Interviewer: The target is the H15 domain of early embryonic histone H1 from Strongylocentrotus purpuratus: AHPPAAEMVATAITELKDRNGSSLQAIKKYIATNFDVQMDRQLLFIKRALKSGVEKGKLVQTKGKGASGSFKVNV

The starting minibinder is: MRPNETEAERELRAIFGPGVPAAEIRVTELIVAVRVKRILRSDSLSGEEKAREIERVLREGIERIEEILRNA

Modelled complex:
Amino acid sequence: AHPPAAEMVATAITELKDRNGSSLQAIKKYIATNFDVQMDRQLLFIKRALKSGVEKGKLVQTKGKGASGSFKVNV
Amino acid sequence: MRPNETEAERELRAIFGPGVPAAEIRVTELIVAVRVKRILRSDSLSGEEKAREIERVLREGIERIEEILRNA
């Protein structure tokens, strides 16, 4: 079992602490390493969580567009 | 409740919505769990070192939760 994608994404970004934001690939790797998930099933939900987080102002997209950029928590 | 909202959308609102200390606490709990699990799985730490590191991680997690509650 694993937490919802939004919780895993928030955990990953917080723990990665990349000063310029964490890329989708870094977030995927963190989640695959630390949670019991099948990534091919979870990737859509991870991308939706990132997009929603940016739309709600809880995440800042620091590079790129859509789900393929880099992301950090908006304090 | 919003009648046409999916479960995934409801979860994101709870976590990423404004002023949601419960969401910050939940993420803190997950961070602690990830760190404790990594310590337990270490091949390079002795049992005493594992106990010491787990105690540190738990203490830091509790302090973070207390901070979240103070600022809520």

All structures and binding outcomes here are computed predictions rather than measurements. Would L12R+F16D+E24Y outcompete the starting binder for the target?

Designer: Yes, by a large predicted margin. Binder F16, which lay against target A6 and K58, becomes an aspartate that forms a salt bridge with target K56. Position 12 trades packing on target A6, A49 and S52 for an arginine near target R48, a like-charge pairing that hardly explains a gain. Binder Y24 makes no lasting contact. The pose shifts, bringing binder E7 onto target F45 and binder R10 onto target H2 and P4. No single substitution can take the credit, and all three enter the reference, meaning the best design so far.

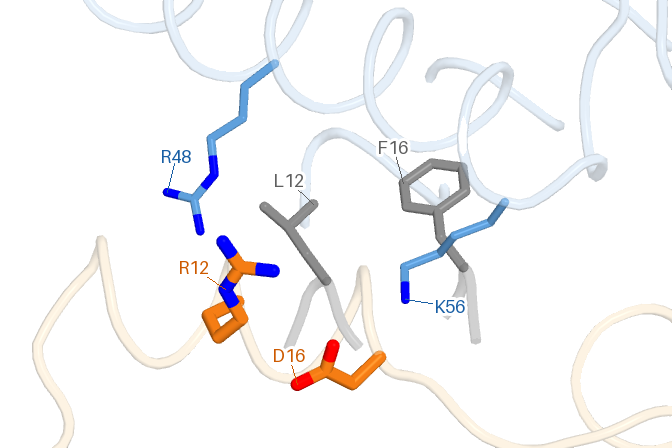
F16D and L12R near target R48 and K56, with the old binder overlaid on the new pose, old side chains gray, new ones orange and target residues blue. Only one of the repeated predictions is pictured each time, with dashes for its possible hydrogen bonds; some don't hold up in repeat predictions, and the text doesn't count them.

Interviewer: With R10V+E11M+V27F, would the binder hold on more firmly?

Designer: No, far less firmly in the prediction, and no reliable pose emerges. In the reference, binder R10 hydrogen-bonds to the target's H2 backbone, binder E11 to target Q42 and the A5 backbone, and binder V27 touches target A10. Nonpolar side chains cannot supply those hydrogen bonds, which may explain the loss.

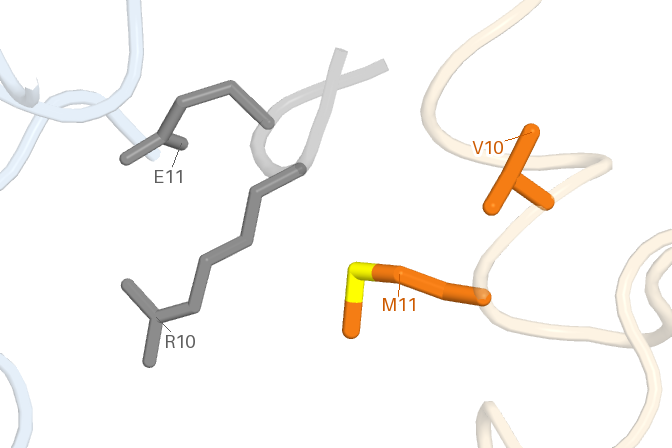
E11M and R10V, with the old binder overlaid on the new pose.

Interviewer: Does I15E+V20L+S44A weaken or strengthen the association?

Designer: Neither, as modelled, so the reference stays. Binder I15 rests against target R48, S52 and K56. Glutamate keeps much of that packing and adds a salt bridge to R48 and backbone hydrogen bonds with target K56 and K58, yet brings no net gain here. Binder loop positions 20 and 44 stay off the target.

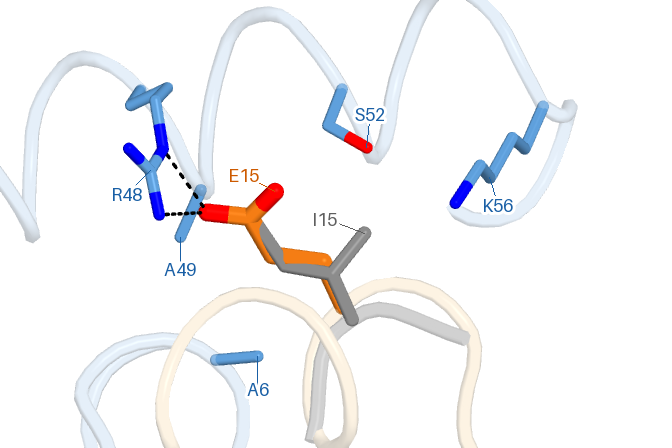
I15E among target R48, A49, S52 and K56.

Interviewer: Pick the word for binding with R12L+D16N+V34I: stronger or weaker?

Designer: Weaker, with a large predicted drop. Binder N16 keeps only a hydrogen bond to target K56 in place of the salt bridge, and binder L12 finds no stable partner. Binder I34 adds target Y30 to its contacts with N34 and F35. Losing the charge pair is one plausible cause.

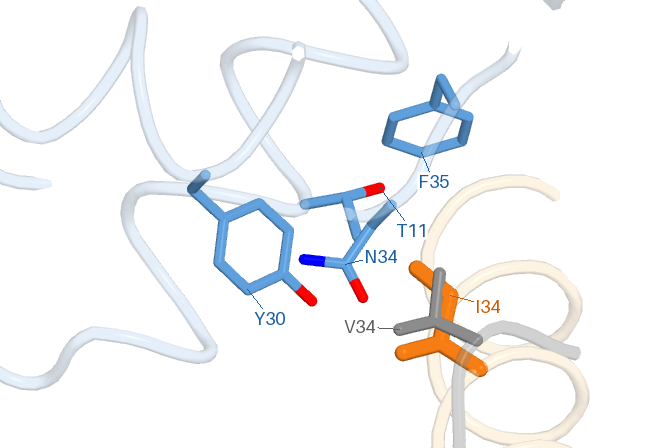
V34I beside target Y30, N34 and F35.

Interviewer: Would R12A+V20E outcompete the reference?

Designer: No, it is expected to lose heavily. Neither new side chain holds a target contact, and the binder shifts. Its D16 gains target S52, but its E7 leaves target F45 and its R10 leaves target H2 and P4. Binder R12 may help set the pose despite lying near target R48, though V20E could also be responsible.

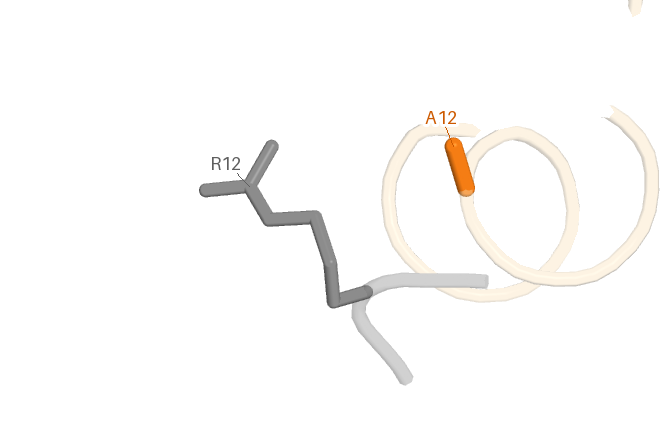
R12A, with the old binder overlaid on the new pose.

Interviewer: Would R10Q+I15L+V27Y give a firmer hold?

Designer: No, the predicted hold is far weaker, with no trustworthy placement. The substitutions disturb binder contacts at three sites: position 10 with target H2 and P4, 15 with target R48, S52 and K56, and 27 with target A10. An aromatic ring may be too bulky at 27, but both variants carrying one also replace binder R10.

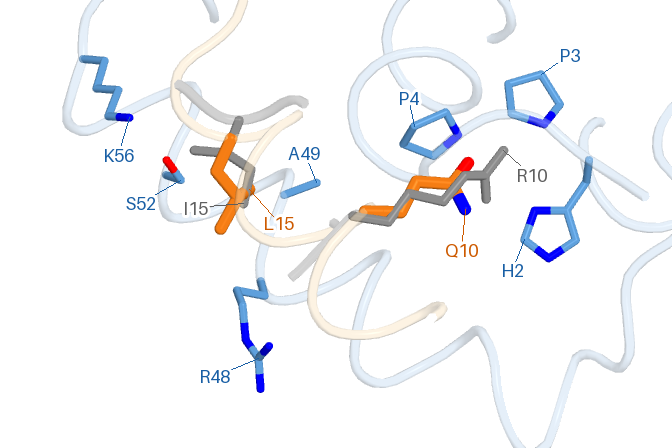
I15L and R10Q with target H2, P4, R48, S52 and K56.

Interviewer: Does A8E+I15E+R38K weaken or strengthen the association?

Designer: It strengthens it in the prediction and becomes the reference. Binder A8 only grazed target F45, whereas E8 forms a salt bridge with target R48. Binder E15 also pairs with R48, and binder R12 now packs against it. Binder K38 gives up arginine's hydrogen bond to target N34. Since I15E was in a neutral variant earlier, the benefit may come from offering R48 both carboxylates, although R38K could contribute.

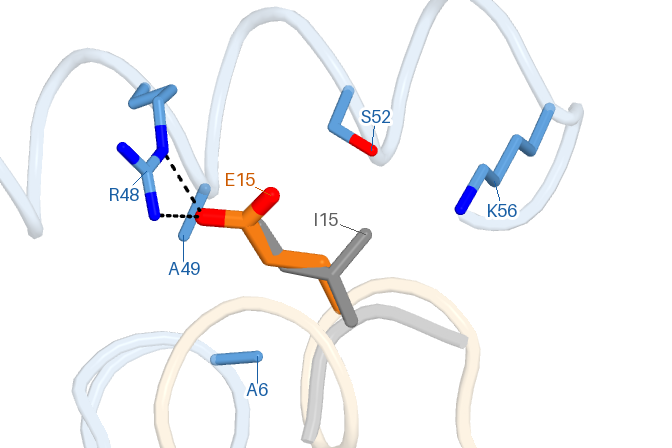
I15E with target R48, A49, S52 and K56.

Interviewer: Stronger or weaker with R12A+V27I+V34I?

Designer: Weaker, as computed. Binder I27 extends from target A10 to E7 and T11, and binder I34 picks up target Y30, but binder A12 scarcely reaches target R48. Losing the arginine's packing may outweigh the additions, or the larger side chains may fit less well.

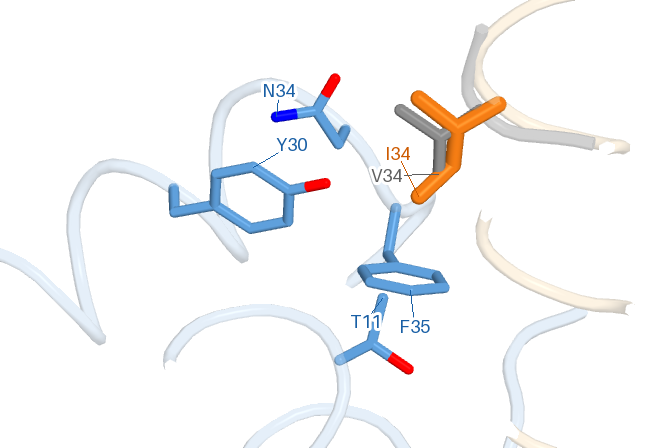
V34I near target T11, Y30, N34 and F35.

Interviewer: Would E15A+P18F+K38Q beat the reference to the target?

Designer: Probably not; the prediction leans toward a loss. Unlike proline, binder F18 reaches target A10, G53, K58 and L59, and binder Q38 hydrogen-bonds to target N34. However, binder A15 loses the salt bridge to target R48, and binder R12 leaves that residue too, which may cancel the gains.

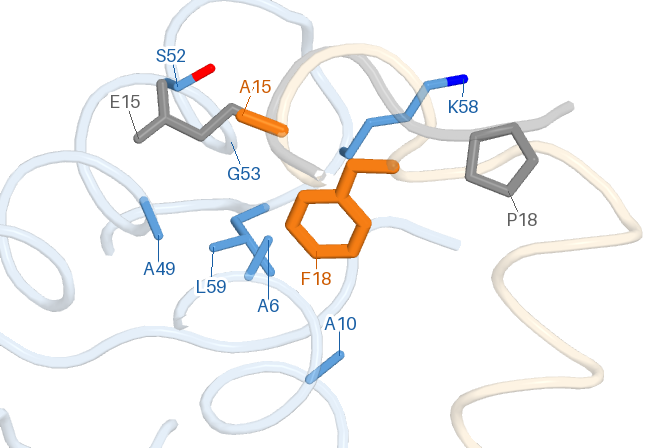
E15A and P18F with target A10, G53, K58 and L59.

Interviewer: Would the binder grip more firmly with E15I+D16F+K38R?

Designer: No, its modelled grip is far looser. Restoring these starting residues removes salt bridges to target R48 and K56. In the shifted pose, binder I15 and F16 settle on target A10, binder E8 swaps target R48 for K17, and binder R38 only brushes target Y30 and N34. The two acids probably help keep the first helix in register.

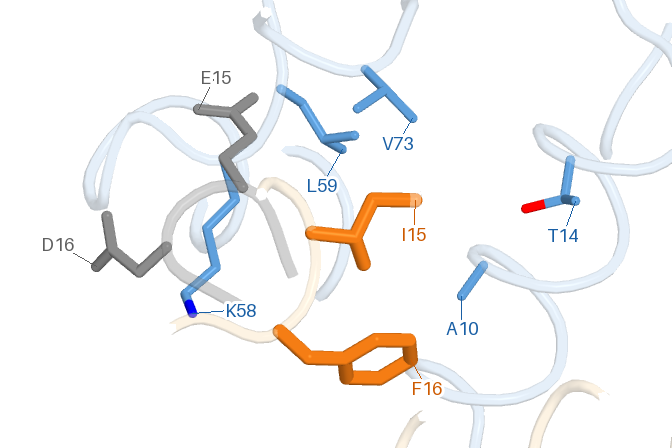
E15I and D16F near target A10, K58 and V73, with the old binder overlaid on the new pose.

Interviewer: What does E15V+D16K+K38R do to the association?

Designer: It is predicted to weaken it. Binder V15 cannot pair with target R48, and binder K16 makes only glancing contact with target K56, whose charge it now shares. Binder R38 regains its hydrogen bond to target N34, apparently too little to replace the salt bridges.

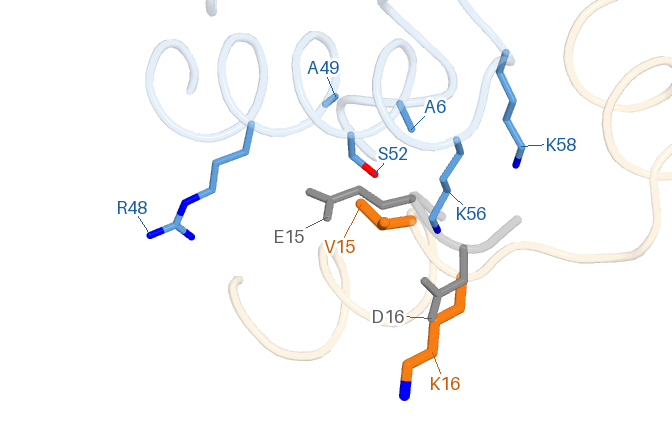
E15V and D16K beside target R48, K56 and K58.

Interviewer: Which word fits binding with P18F+V20S, stronger or weaker?

Designer: Weaker, by a wide computed margin. Binder F18 gains target A6, V9, A10, K58 and L59, but the pose moves and binder R12 and E15 stop packing against target R48. Binder position 20 has no lasting target contact either way, so valine may matter by supporting the binder's own loop.

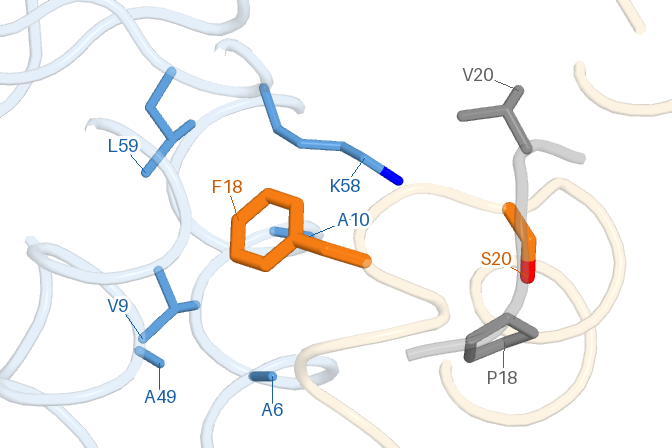
P18F and V20S with target A6, V9, A10, K58 and L59, the old binder overlaid on the new pose.

Interviewer: Would R26H+V34L outcompete the reference?

Designer: No, it is predicted to fall far behind. Binder R26 lies along target E7 and forms a salt bridge with it, while the shorter, mostly neutral histidine hardly reaches it. Binder L34 adds target Y30, but binder L30 loses target E7. Loosening around that glutamate is a likely cost.

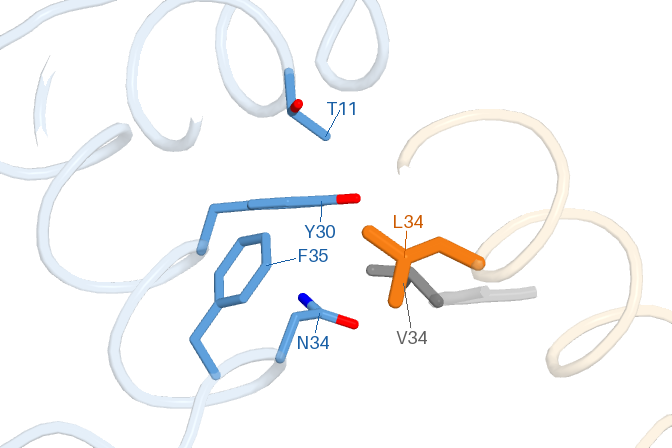
V34L beside target Y30, N34 and F35.

Interviewer: With E11T+E15L, would the hold be firmer?

Designer: No, it is expected to be much weaker. Binder T11 loses the glutamate's packing on target P4 and F45 and its hydrogen bonds to target A5 and Q42. Binder L15 leaves target R48 and merely skims K58. The pose shifts, and binder E7 and E8 lose their salt bridges to target R41 and R48, suggesting that these contacts depend on one another.

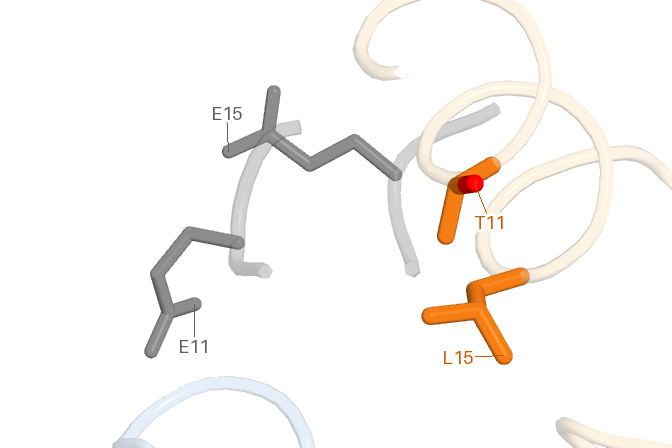
E15L and E11T, with the old binder overlaid on the new pose.

Interviewer: Does A14M+I31Q+R35N weaken or strengthen the association?

Designer: It greatly weakens the predicted association, leaving no dependable pose. In the reference, binder A14 touches target P4, binder I31 rests on target T14 and E15, and binder R35 pairs with that same glutamate. Crowding at 14, poorer packing at 31 or the missing charge at 35 could each contribute.

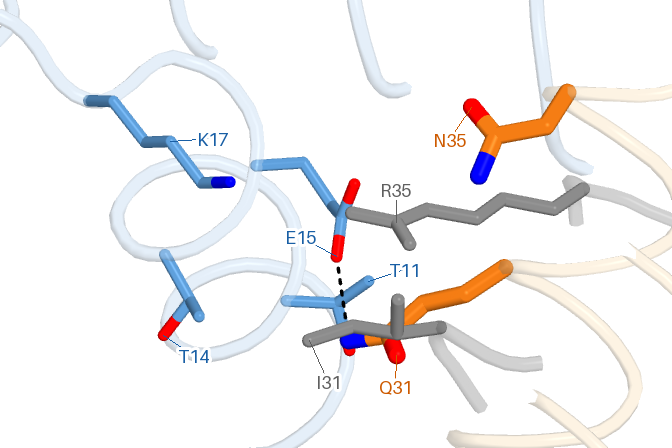
I31Q and R35N near target T11, T14, E15 and K17.

Interviewer: Is binding stronger or weaker with T6R+E15A+K38Q?

Designer: Weaker, the prediction says. Binder position 6 stays off the target, and binder Q38 hydrogen-bonds to target N34. With alanine at 15, the binder again loses a salt bridge to target R48 along with R12's packing there, which points to the glutamate's value.

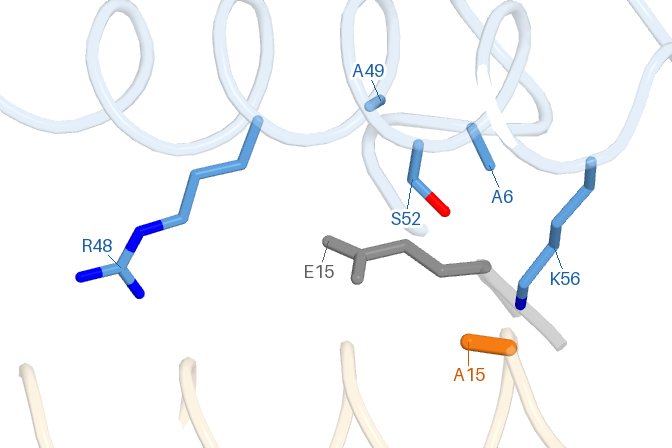
E15A among target R48, A49, S52 and K56.

Interviewer: Would E11Y+K38Y win against the reference?

Designer: No, a heavy loss is predicted, and the binder's placement is uncertain. Binder K38 had little contact with target N34 to lose, whereas binder E11 engages target P4, A5, Q42 and F45. I suspect tyrosine cannot reproduce that mix of packing and hydrogen bonding.

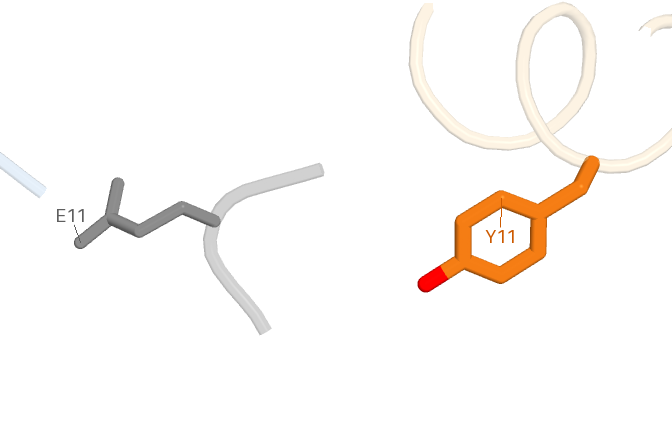
E11Y, with the old binder overlaid on the new pose.

Interviewer: Would R10L+D16L+G17Y make the binder hold tighter?

Designer: No, the computed hold is far poorer, without a credible pose. The leucines remove binder R10's hydrogen bond to the target's H2 backbone and binder D16's salt bridge to target K56. Binder G17 only grazes target K58, but glycine may help the first helix end and turn.

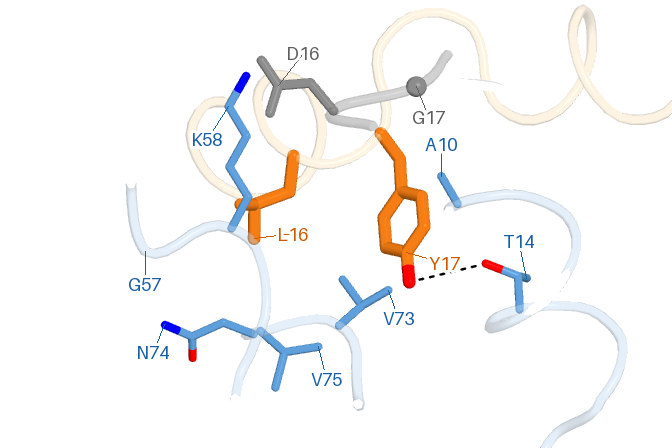
D16L and G17Y near target A10, K58 and V73, with the old binder overlaid on the new pose.

Interviewer: Does P18F+A22E weaken or strengthen the association?

Designer: It strengthens the modelled association, and both substitutions are kept. Where proline had no lasting contact, binder F18 nestles against target A10, K58 and L59. Binder E15 and D16 lose backbone hydrogen bonds with target K58, but the contacts around target R48 survive. The ring may pay off here because binder E15 and V20 remain. Binder E22 has no steady target partner, though its contribution cannot be separated out.

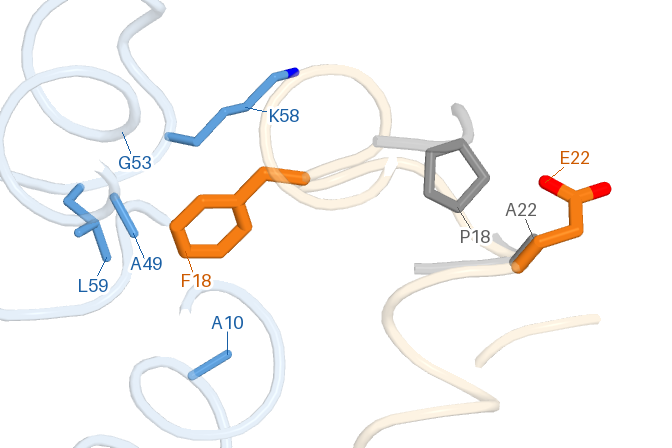
P18F and A22E with target A10, K58 and L59.

Interviewer: Which design is best overall?

Designer: The one carrying A8E+L12R+I15E+F16D+P18F+A22E+E24Y+R38K, predicted to bind far better than the start and with a confidently modelled interface: MRPNETEEERERRAEDGFGVPEAYIRVTELIVAVRVKKILRSDSLSGEEKAREIERVLREGIERIEEILRNA

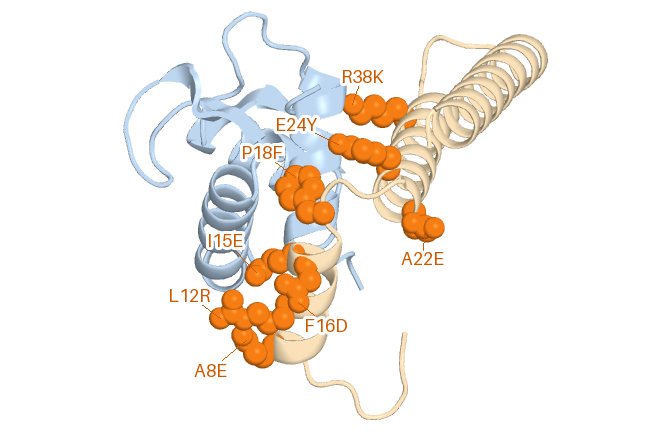
The final complex, with the target pale blue, the binder pale orange and side chains that differ from the start as orange spheres.

Interviewer: What does this target want from a binder?

Designer: The predictions favor acids on the first helix facing the target's basic residues: binder E7 for target R41, and binder E8 and E15 for target R48, with binder R12 packed alongside. Binder D16 is favored too, though its salt bridge to target K56 is not evident in the final model. Binder R10, E11 and a small A14 hold the target's N-terminal stretch, and binder F18 covers target A10 and L59.

On the second helix, they favor binder R26 and R35 opposite target E7 and E15, with aliphatic packing from binder V27, L30, I31 and V34.

The predictions argue against removing those charges, enlarging binder positions 27 or 34, or making binder position 20 polar. Because the substitutions came in groups, each of these preferences is an inference. Added hydrophobic contact seems to help only while the charge pairs around target R48 stay in place.